Engineer: We have a nanobody against the ribonuclease P protein component from a Syntrophomonadaceae bacterium, a protein that helps its partner RNA trim precursor tRNAs. Here are the two chains.

Target sequence: MLFQTIQKKKDFNFVYKKGRKQVGKLMVIYAVKNGLDNNRYGIIASKKVGNAVIRNRAKRRLRAFICRNEGVIKNGFDVIIIARANIITGPFKEIENEGLGLMKRVGL
Starting nanobody sequence: QVQLQESGGGLVQPGGSLRLSCAASGSTFSDLHMGWYRQAPGKQRELVAAISVTGSTGYADSVKGRFTISRDNAKNTVYLQMNSLKPEDTAVYYCTALHFKTGRLYWGQGTQVTVSS

Predicted structure:
Amino acid sequence: MLFQTIQKKKDFNFVYKKGRKQVGKLMVIYAVKNGLDNNRYGIIASKKVGNAVIRNRAKRRLRAFICRNEGVIKNGFDVIIIARANIITGPFKEIENEGLGLMKRVGL
Amino acid sequence: QVQLQESGGGLVQPGGSLRLSCAASGSTFSDLHMGWYRQAPGKQRELVAAISVTGSTGYADSVKGRFTISRDNAKNTVYLQMNSLKPEDTAVYYCTALHFKTGRLYWGQGTQVTVSS
């Protein structure tokens, strides 16, 4: 299942400036209420994570995390998830444990 | 404390148009996500349209392509342009405001829209 994405630069900027932030070993999460009836996600993997192949792997792991856990994540938020390099090699369960914890702490 | 005042409701024939307005006071308007809900007799209240503090919009499937939400931050006002109205659009329409930080939800008193021959 595909989730909706943050498309506009101004919406990314609003989340960065006004959202809650939580930093983990594998990812960083920002979130802010969006006033809509659904979540929108921005998934970011910078060159600090690796080359294009590595960045695409990082993004795939984060997309899987969102899709598998959508049933327990609250709606009505714009969420930015930034991959950290450690996300590439760990077991997927570690991504889920950290990701759900970070989401709860930003209010999801 | 946010206060919301709707206007622009009324009786219109099928295929007609109406424009609802909602003036907000009592808080910084640019911190408010704005929206419109409606409730028809015997039905649950439903979200019709929403517009975020940054101008992003969302619509119920039943009104997509026919209704347009907009905001004028200089006038502290949100609008709902309703075109191609159908009898099933008959409802009380409520303006809403959601503060982006506190999550406090505010409601107007509602304005009646009736689409009938």
């Amino acid at each position: 299942m595909l989730f909706q994405t943050i498309q506009k630069k101004k919406d990314f900027n609003f989340v960065y400036k006004k959202g809650r932030k939580q930093v983990g070993k594998l990812m960083v999460i920002y979130a802010v209420k969006n006033g809509l009836d659904n979540n929108r996600y921005g998934i970011i993997a910078s060159k600090k994570v690796g080359n294009a192949v590595i960045r695409n792997r990082a993004k795939r792991r984060l997309r899987a995390f969102i899709c598998r856990n959508e049933g327990v994540i609250k709606n009505g938020f714009d969420v930015i998830i930034i991959a950290r390099a450690n996300i590439i090699t760990g077991p997927f369960k570690e991504i889920e444990n950290e990701g759900l914890g970070l989401m709860k702490r930003v209010g999801l | 404390q946010v206060q919301l005042q709707e206007s622009g409701g009324g009786l219109v024939q099928p295929g007609g148009s109406l424009r609802l307005s909602c003036a907000a006071s009592g808080s910084t308007f640019s911190d408010l996500h704005m929206g419109w809900y409606r409730q028809a007799p015997g039905k649950q209240r439903e979200l019709v349209a929403a517009i975020s503090v940054t101008g992003s919009t969302g619509y119920a499937d039943s009104v997509k392509g026919r209704f347009t939400i907009s905001r004028d931050n200089a006038k502290n006002t949100v609008y709902l342009q309703m075109n191609s109205l159908k009898p099933e659009d008959t409802a009380v329409y409520y303006c809403t405001a959601l503060h982006f930080k506190t999550g406090r939800l505010y409601w107007g008193q509602g304005t009646q829209v009736t689409v009938s021959s």

Engineer: How does the starting design sit, and how far can we trust the picture?

Analyst: Every structure and every ranking here comes out of a prediction model; no experiment has checked any of it. Residues are numbered sequentially along each chain, not by an antibody scheme.

In the model, all three binding loops of the nanobody take part. In CDR1, binder His33 hydrogen-bonds to the backbone of target Lys33 and lies against target Lys33, Asn34 and Gly35. In CDR2, binder Thr54 uses its own backbone to hydrogen-bond target Lys10, while its side chain bonds to target Asp11 and touches target Lys10 and Phe14. Binder Ser56 hydrogen-bonds to target Asp11 and Arg40, and binder Val53 covers target Phe14. In CDR3, binder Phe100 sits among target Phe14, Lys18 and Val32. From the framework, binder Leu47 touches target Asp37.

Engineer: The first step is A50V, in CDR2. What does a slightly larger nonpolar side chain do there?

Analyst: The substitution is disfavored by the calculation. Binder Ala50 has only slight contact with target Gly35 and Leu36, whereas Val50 presses firmly against target Leu36. The extra contact doesn't pay, perhaps because there is little room for added bulk. The baseline remains the starting design.

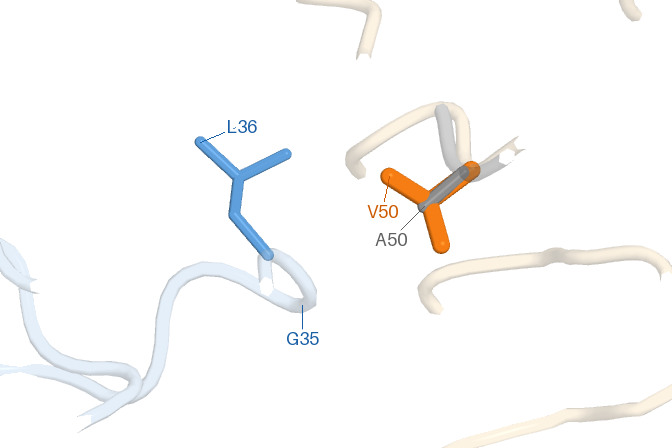
A50V, with the old side chain in gray, the new one in orange and target residues Gly35 and Leu36 in blue. Here and below, any dashes link polar atoms that lie close in one sampled model; a bond that most other predictions lack is treated as absent in the text.

Engineer: Next is T54S, also in CDR2. It keeps the hydroxyl and removes a methyl group. How does it fare?

Analyst: It is predicted to bind much worse. Binder Thr54 bonds to target Lys10 and Asp11 and also touches target Lys10 and Phe14. With Ser54, the model no longer settles on a reliable placement, so there are no new contacts to compare. Serine could still form hydrogen bonds, so the lost methyl may matter through its contact with the target. The baseline is unchanged.

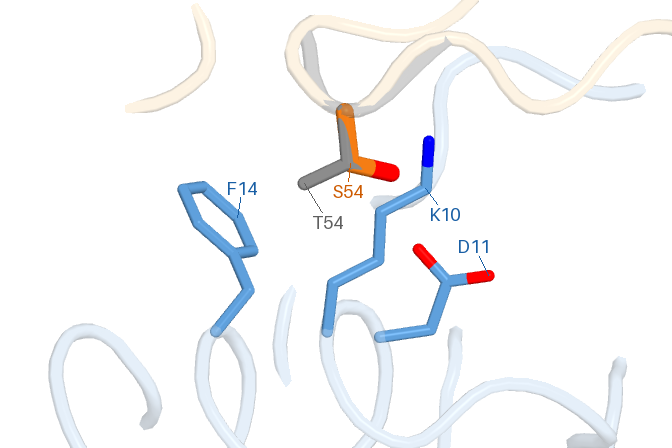
T54S laid onto the earlier design's pose, with target residues Lys10, Asp11 and Phe14.

Engineer: The following step makes two substitutions in CDR3, F100Y and L105R. What happens?

Analyst: The modelled interface improves. Binder Tyr100 keeps its aromatic ring against target Phe14 and Lys18, though the former contact with target Val32 drops out. Binder residue 105 has no steady contact with the target, either as leucine or as arginine. The contacts therefore don't explain the gain, and the pair can't be separated here. Both substitutions enter the baseline.

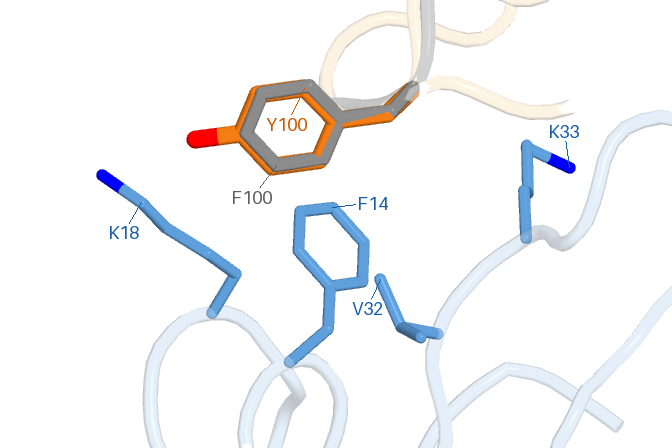
F100Y, with target residues Phe14, Lys18, Val32 and Lys33.

Engineer: On that new baseline, what does G55S in CDR2 do?

Analyst: Hardly anything: the calculation ranks it about level with the baseline. Binder Gly55 only grazes target Lys10, and Ser55 does the same. A small polar side chain at the edge of the contact plausibly changes little. The baseline keeps Gly55.

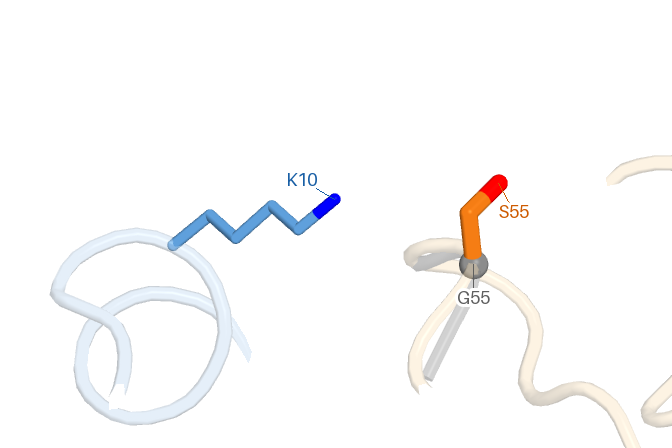
G55S, with target residue Lys10.

Engineer: Now two CDR2 substitutions together, T54K and G58R. Both bring in long, positively charged side chains. What is the result?

Analyst: The pair is strongly disfavored by the calculation, and the model gives no dependable pose. In the baseline, binder Thr54 bonds to target Lys10 and Asp11, while binder Gly58 makes slight contact with target Leu36. Lys54 would bring positive charge close to target Lys10, which may be part of the problem. The step can't say how much of the damage belongs to Arg58. Neither substitution is kept.

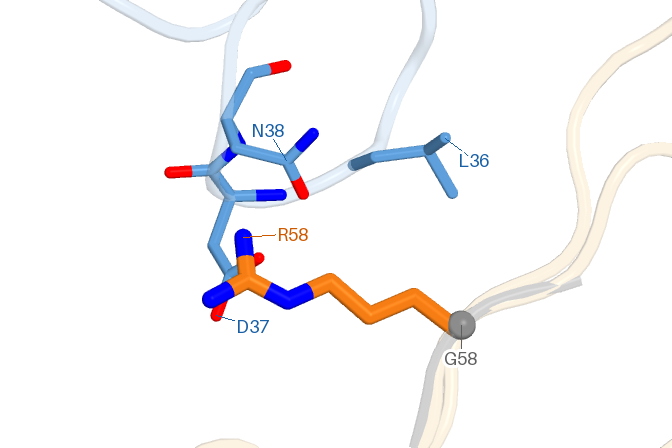
G58R laid onto the earlier design's pose, with target residues Leu36, Asp37 and Asn38.

Engineer: L98E, in CDR3, exchanges a greasy side chain for a negatively charged one. How does the model respond?

Analyst: This one is predicted to bind more tightly. Binder Leu98 has only a light touch on target Gly35; Glu98 keeps that and adds an equally light one on target Lys33. Opposite charges near each other are a likely reason for the gain, although no salt bridge appears in this model. Elsewhere, binder Thr54 loses its side-chain contact with target Lys10. Glu98 joins the baseline, alongside Tyr100 and Arg105.

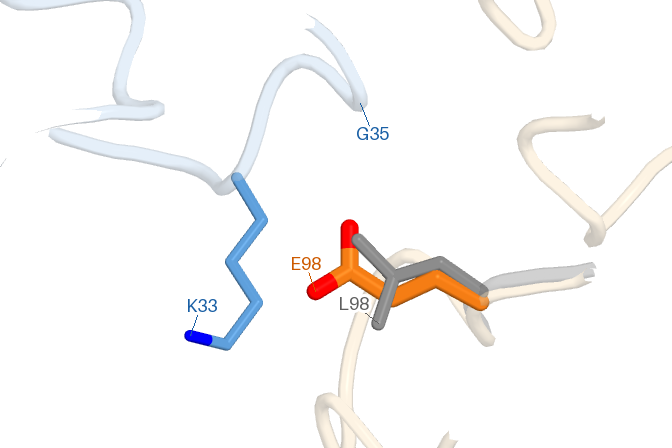
L98E, with target residues Lys33 and Gly35.

Engineer: The next step pairs T57W in CDR2 with Y100K in CDR3. Does the interface accept them?

Analyst: No, the modelled interface deteriorates badly, to the point that no placement can be trusted. Binder Thr57 merely brushes target Leu36, but binder Tyr100 now lies against target Phe14, Lys18 and Val32. Lys100 gives up the aromatic ring and puts a positive charge beside target Lys18, which is a plausible cause of trouble. Trp57 may contribute too, and nothing here separates the two. The baseline stands.

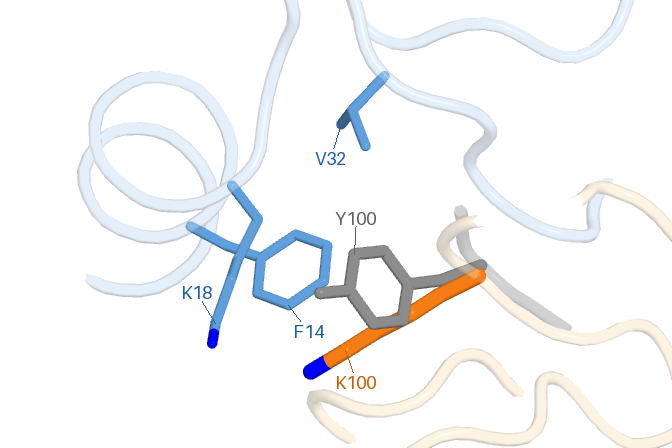
Y100K laid onto the earlier design's pose, with target residues Phe14, Lys18 and Val32.

Engineer: Then H33D in CDR1 together with Y100Q in CDR3. What does the calculation say?

Analyst: It predicts much weaker binding, again without a pose worth reading. Both positions are busy in the baseline: binder His33 hydrogen-bonds to the backbone of target Lys33 and touches target Asn34 and Gly35, and binder Tyr100 covers target Phe14. Gln100 is polar but has no ring, so it may be a poor partner for that phenylalanine. Asp33 changes size and charge at once, and its share of the loss is unknown. Neither is carried forward.

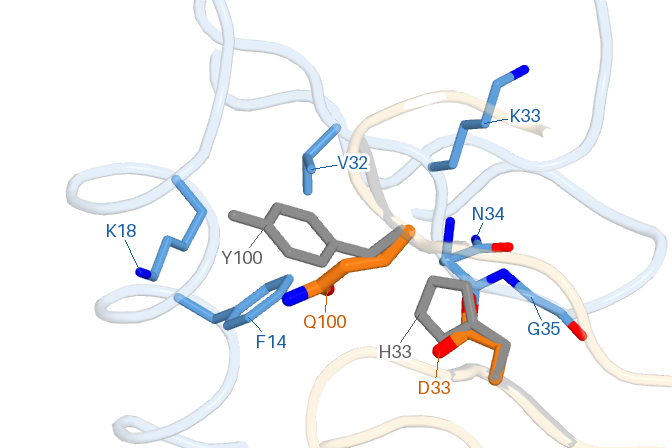
H33D and Y100Q laid onto the earlier design's pose, with target residues Phe14, Lys18, Val32, Lys33, Asn34 and Gly35.

Engineer: Position 33 comes up again, with H33V, and G103I in CDR3 alongside it. What changes?

Analyst: Binding is predicted to be far weaker, though this time the pose is readable. Val33 still touches target Asn34 and Gly35 but loses the hydrogen bond to the backbone of target Lys33, since its side chain is nonpolar. Ile103 only skims target Lys33, much as Gly103 does. Binder Leu47, Ala50 and Glu98 pick up contacts with target Leu36, Gly35 and Lys33 respectively, while binder Ser56 loses its bond to target Arg40. The missing His33 bond is a reasonable suspect, but the substitutions came together. The baseline keeps His33 and Gly103.

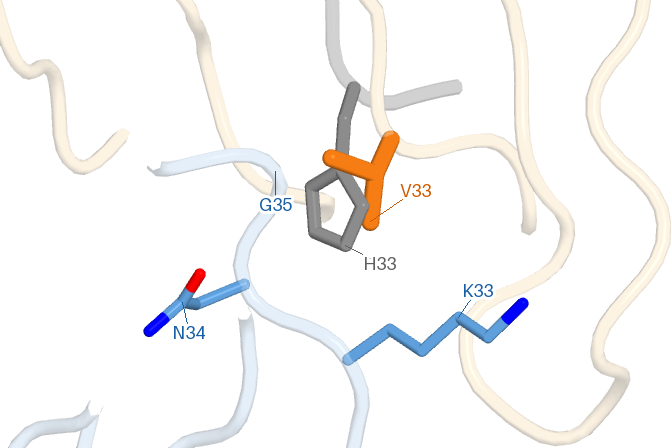
H33V, with target residues Lys33, Asn34 and Gly35.

Engineer: G103F then tests position 103 alone, with a large aromatic side chain. How does it come out?

Analyst: It is predicted to bind worse, even though its contacts look richer. Phe103 lies against target Lys33, where Gly103 makes only slight contact, and binder Glu98 forms a salt bridge with the same lysine. The listed contacts don't account for the loss. One possibility is that the bulky ring costs this loop more than it earns. Gly103 stays in the baseline.

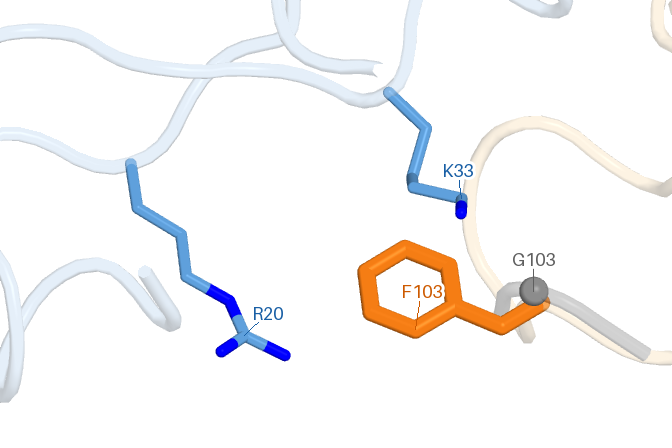
G103F, with target residues Arg20 and Lys33.

Engineer: T102W, right beside it in CDR3, is next. What is the effect of that much bulk?

Analyst: The calculation disfavors it. Binder Thr102 has a faint contact with target Lys33, and Trp102 has no steady contact with the target at all. So the large ring finds nothing to rest on, though losing such a faint contact hardly explains the result by itself. The baseline is unchanged.

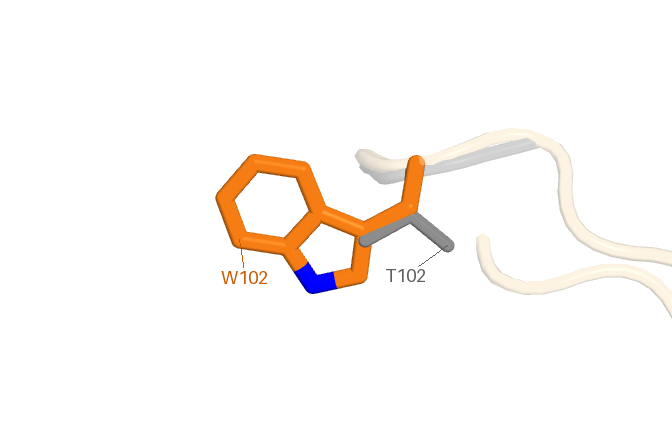
T102W, with no target residue close enough to be drawn.

Engineer: H33G strips the side chain from position 33, with nothing else altered. What does that show?

Analyst: The modelled interface deteriorates sharply. Gly33 has no side chain to bond with the backbone of target Lys33, and only a trace of contact with target Gly35 is left. Binder Ser52 gains contact with target Leu36, and binder Glu98 forms a salt bridge with target Lys33, yet neither makes up the difference. Because this substitution stands alone, it points to the His33 side chain itself as important. His33 remains.

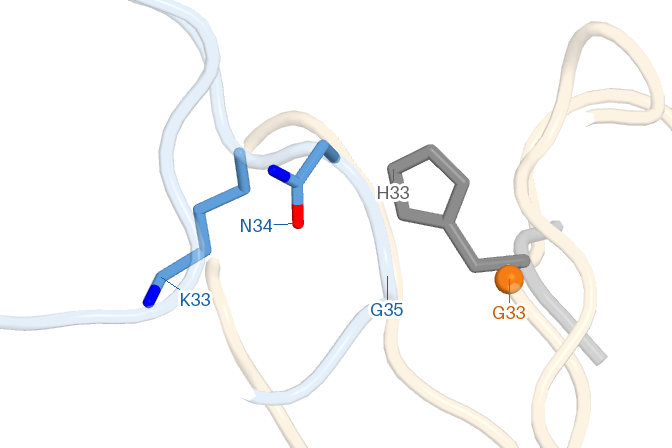
H33G, with target residues Lys33, Asn34 and Gly35.

Engineer: Y100F puts the original phenylalanine back at position 100 while Arg105 and Glu98 stay. Does the hydroxyl matter?

Analyst: Apparently not much: the two versions are predicted to bind about equally well. Phe100 touches target Phe14, Lys18 and Val32, exactly as Tyr100 does, so the shared ring seems to do the work. This also hints that L105R supplied much of the gain when the two arrived together, but the background now includes Glu98, so that remains tentative. The baseline keeps Tyr100.

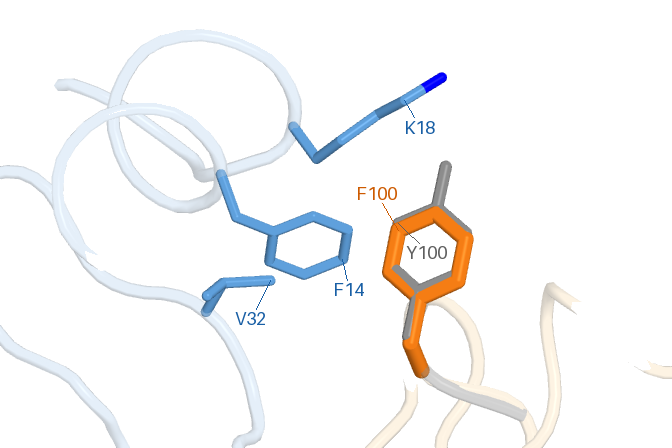
Y100F, with target residues Phe14, Lys18 and Val32.

Engineer: S52Q lengthens a polar side chain in CDR2. What does the extra reach do?

Analyst: The substitution is favored by the calculation. Binder Ser52 only grazes target Asn34, whereas Gln52 hydrogen-bonds to that residue's backbone and to target Arg40. Its greater length and polar end probably make this possible. The surroundings shift as well: binder Tyr37 gains a hydrogen bond to target Asp37, and binder Thr54 and Glu98 gain contact with target Lys10 and Lys33. In exchange, binder His33 loses contact with the target Lys33 side chain, Leu47 leaves target Asp37, and Ser56 gives up its bond to target Arg40. Gln52 enters the baseline.

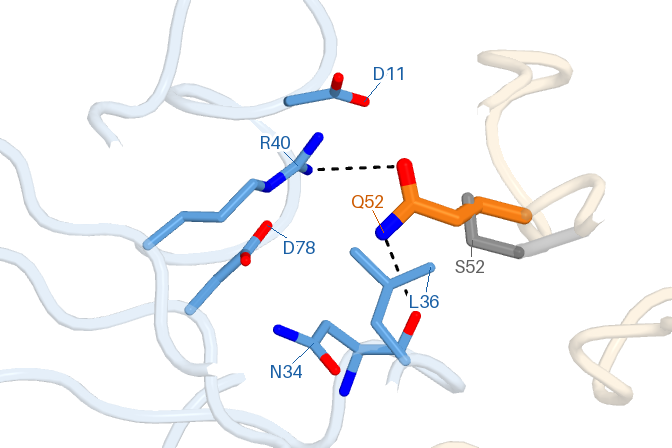
S52Q, with target residues Asp11, Asn34, Leu36, Arg40 and Asp78.

Engineer: S56N, also in CDR2, swaps one polar side chain for a larger one. Can the interface take it?

Analyst: It is predicted to bind far more weakly, and the model finds no trustworthy placement. In the current baseline, binder Ser56 hydrogen-bonds to target Asp11. Asparagine can hydrogen-bond too, so its larger size is the likelier difficulty, though without a pose that can't be confirmed. Ser56 stays.

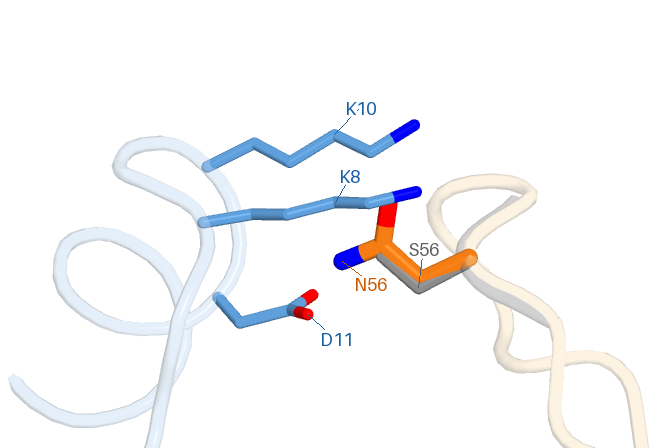
S56N laid onto the earlier design's pose, with target residues Lys8, Lys10 and Asp11.

Engineer: Y100L keeps position 100 nonpolar but removes the ring. What follows?

Analyst: A large loss: the calculation strongly disfavors it, and no reliable pose emerges. Binder Tyr100 rests on target Phe14 and Lys18 in the baseline. Phenylalanine holds its own at this position and leucine doesn't, which suggests that an aromatic ring is needed, beyond simple greasiness. Tyr100 remains in the baseline.

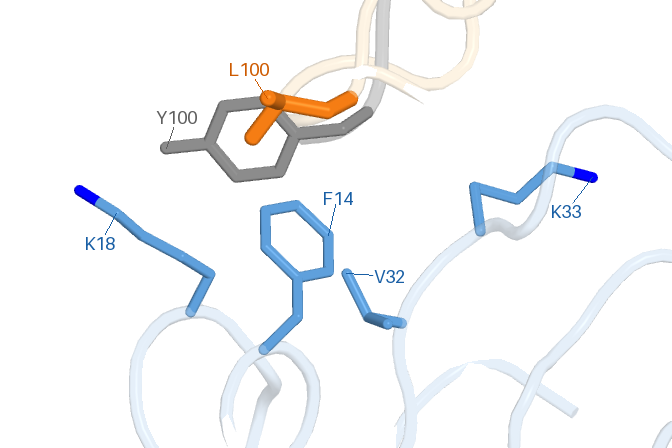
Y100L laid onto the earlier design's pose, with target residues Phe14, Lys18, Val32 and Lys33.

Engineer: Q52T shortens the side chain at position 52 again. Is a small polar group enough?

Analyst: Not according to the model, which predicts much worse binding. Thr52 loses both of Gln52's hydrogen bonds, to the backbone of target Asn34 and to target Arg40, and merely skims target Asn34 and Leu36. Binder Tyr37 also loses its bond to target Asp37. Binder His33 and Leu47 regain contact with target Lys33 and Asp37, but that doesn't compensate. Threonine is probably too short to reach the same partners. The baseline keeps Gln52.

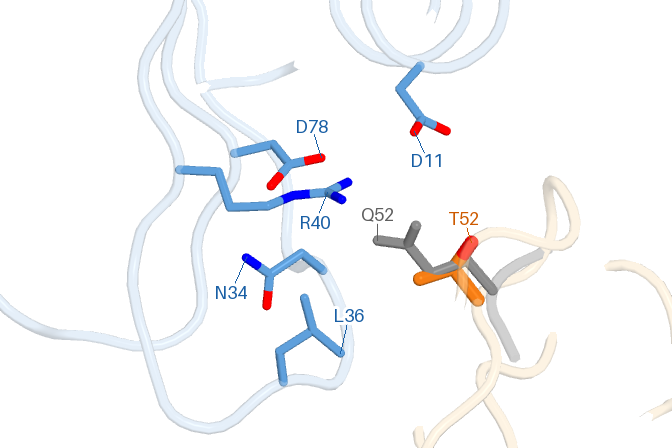
Q52T, with target residues Asp11, Asn34, Leu36, Arg40 and Asp78.

Engineer: With no more steps to go through, which design comes out best?

Analyst: The baseline with S52Q, L98E, F100Y and L105R is the overall best, and it is predicted to bind far better than the starting design. In its final model, binder Glu98 forms a salt bridge with target Lys33 and a hydrogen bond to the backbone of target Gly35.

Final nanobody sequence: QVQLQESGGGLVQPGGSLRLSCAASGSTFSDLHMGWYRQAPGKQRELVAAIQVTGSTGYADSVKGRFTISRDNAKNTVYLQMNSLKPEDTAVYYCTAEHYKTGRRYWGQGTQVTVSS

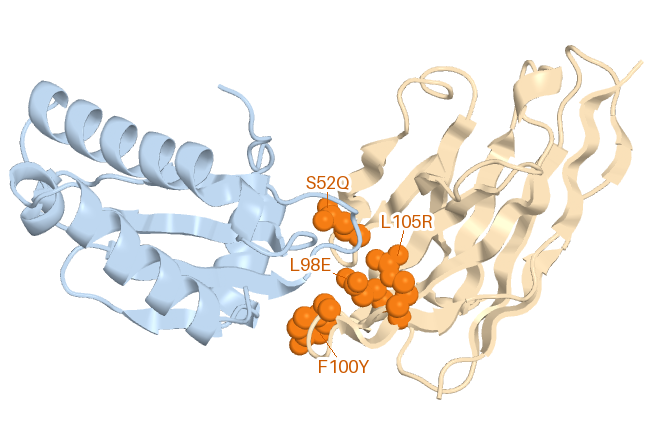
The whole final complex, with the target in pale blue, the binder in pale orange and the side chains that differ from the start as orange spheres.

Engineer: What does this target want from a binder, then?

Analyst: The predictions favor a few well-matched side chains over added bulk.

At position 100, they favor an aromatic ring against target Phe14 and Lys18. Phenylalanine and tyrosine serve about equally, leucine alone fails badly, and lysine and glutamine appear only in pairs that fail.

At position 33, they favor histidine, which bonds to the backbone of target Lys33. Glycine alone is costly, and the pairs containing valine or aspartate also do badly.

CDR2 needs a close fit around target Lys10 and Asp11. Thr54 and Ser56 are best kept, since even T54S and S56N are heavily penalized. At position 52, a long polar side chain that reaches target Asn34 and Arg40 is favored over serine, and strongly over threonine.

Near target Lys33, a negative charge at position 98 is favored over leucine. Arg105 may help as well, but it has no steady contact to explain why.

What to avoid is extra size at positions 50, 102 and 103, where valine, tryptophan and phenylalanine each lose ground, even when they add contact. Position 55 tolerates serine without benefit. Positions 57 and 58 remain open, because each was changed only alongside a substitution at a sensitive position.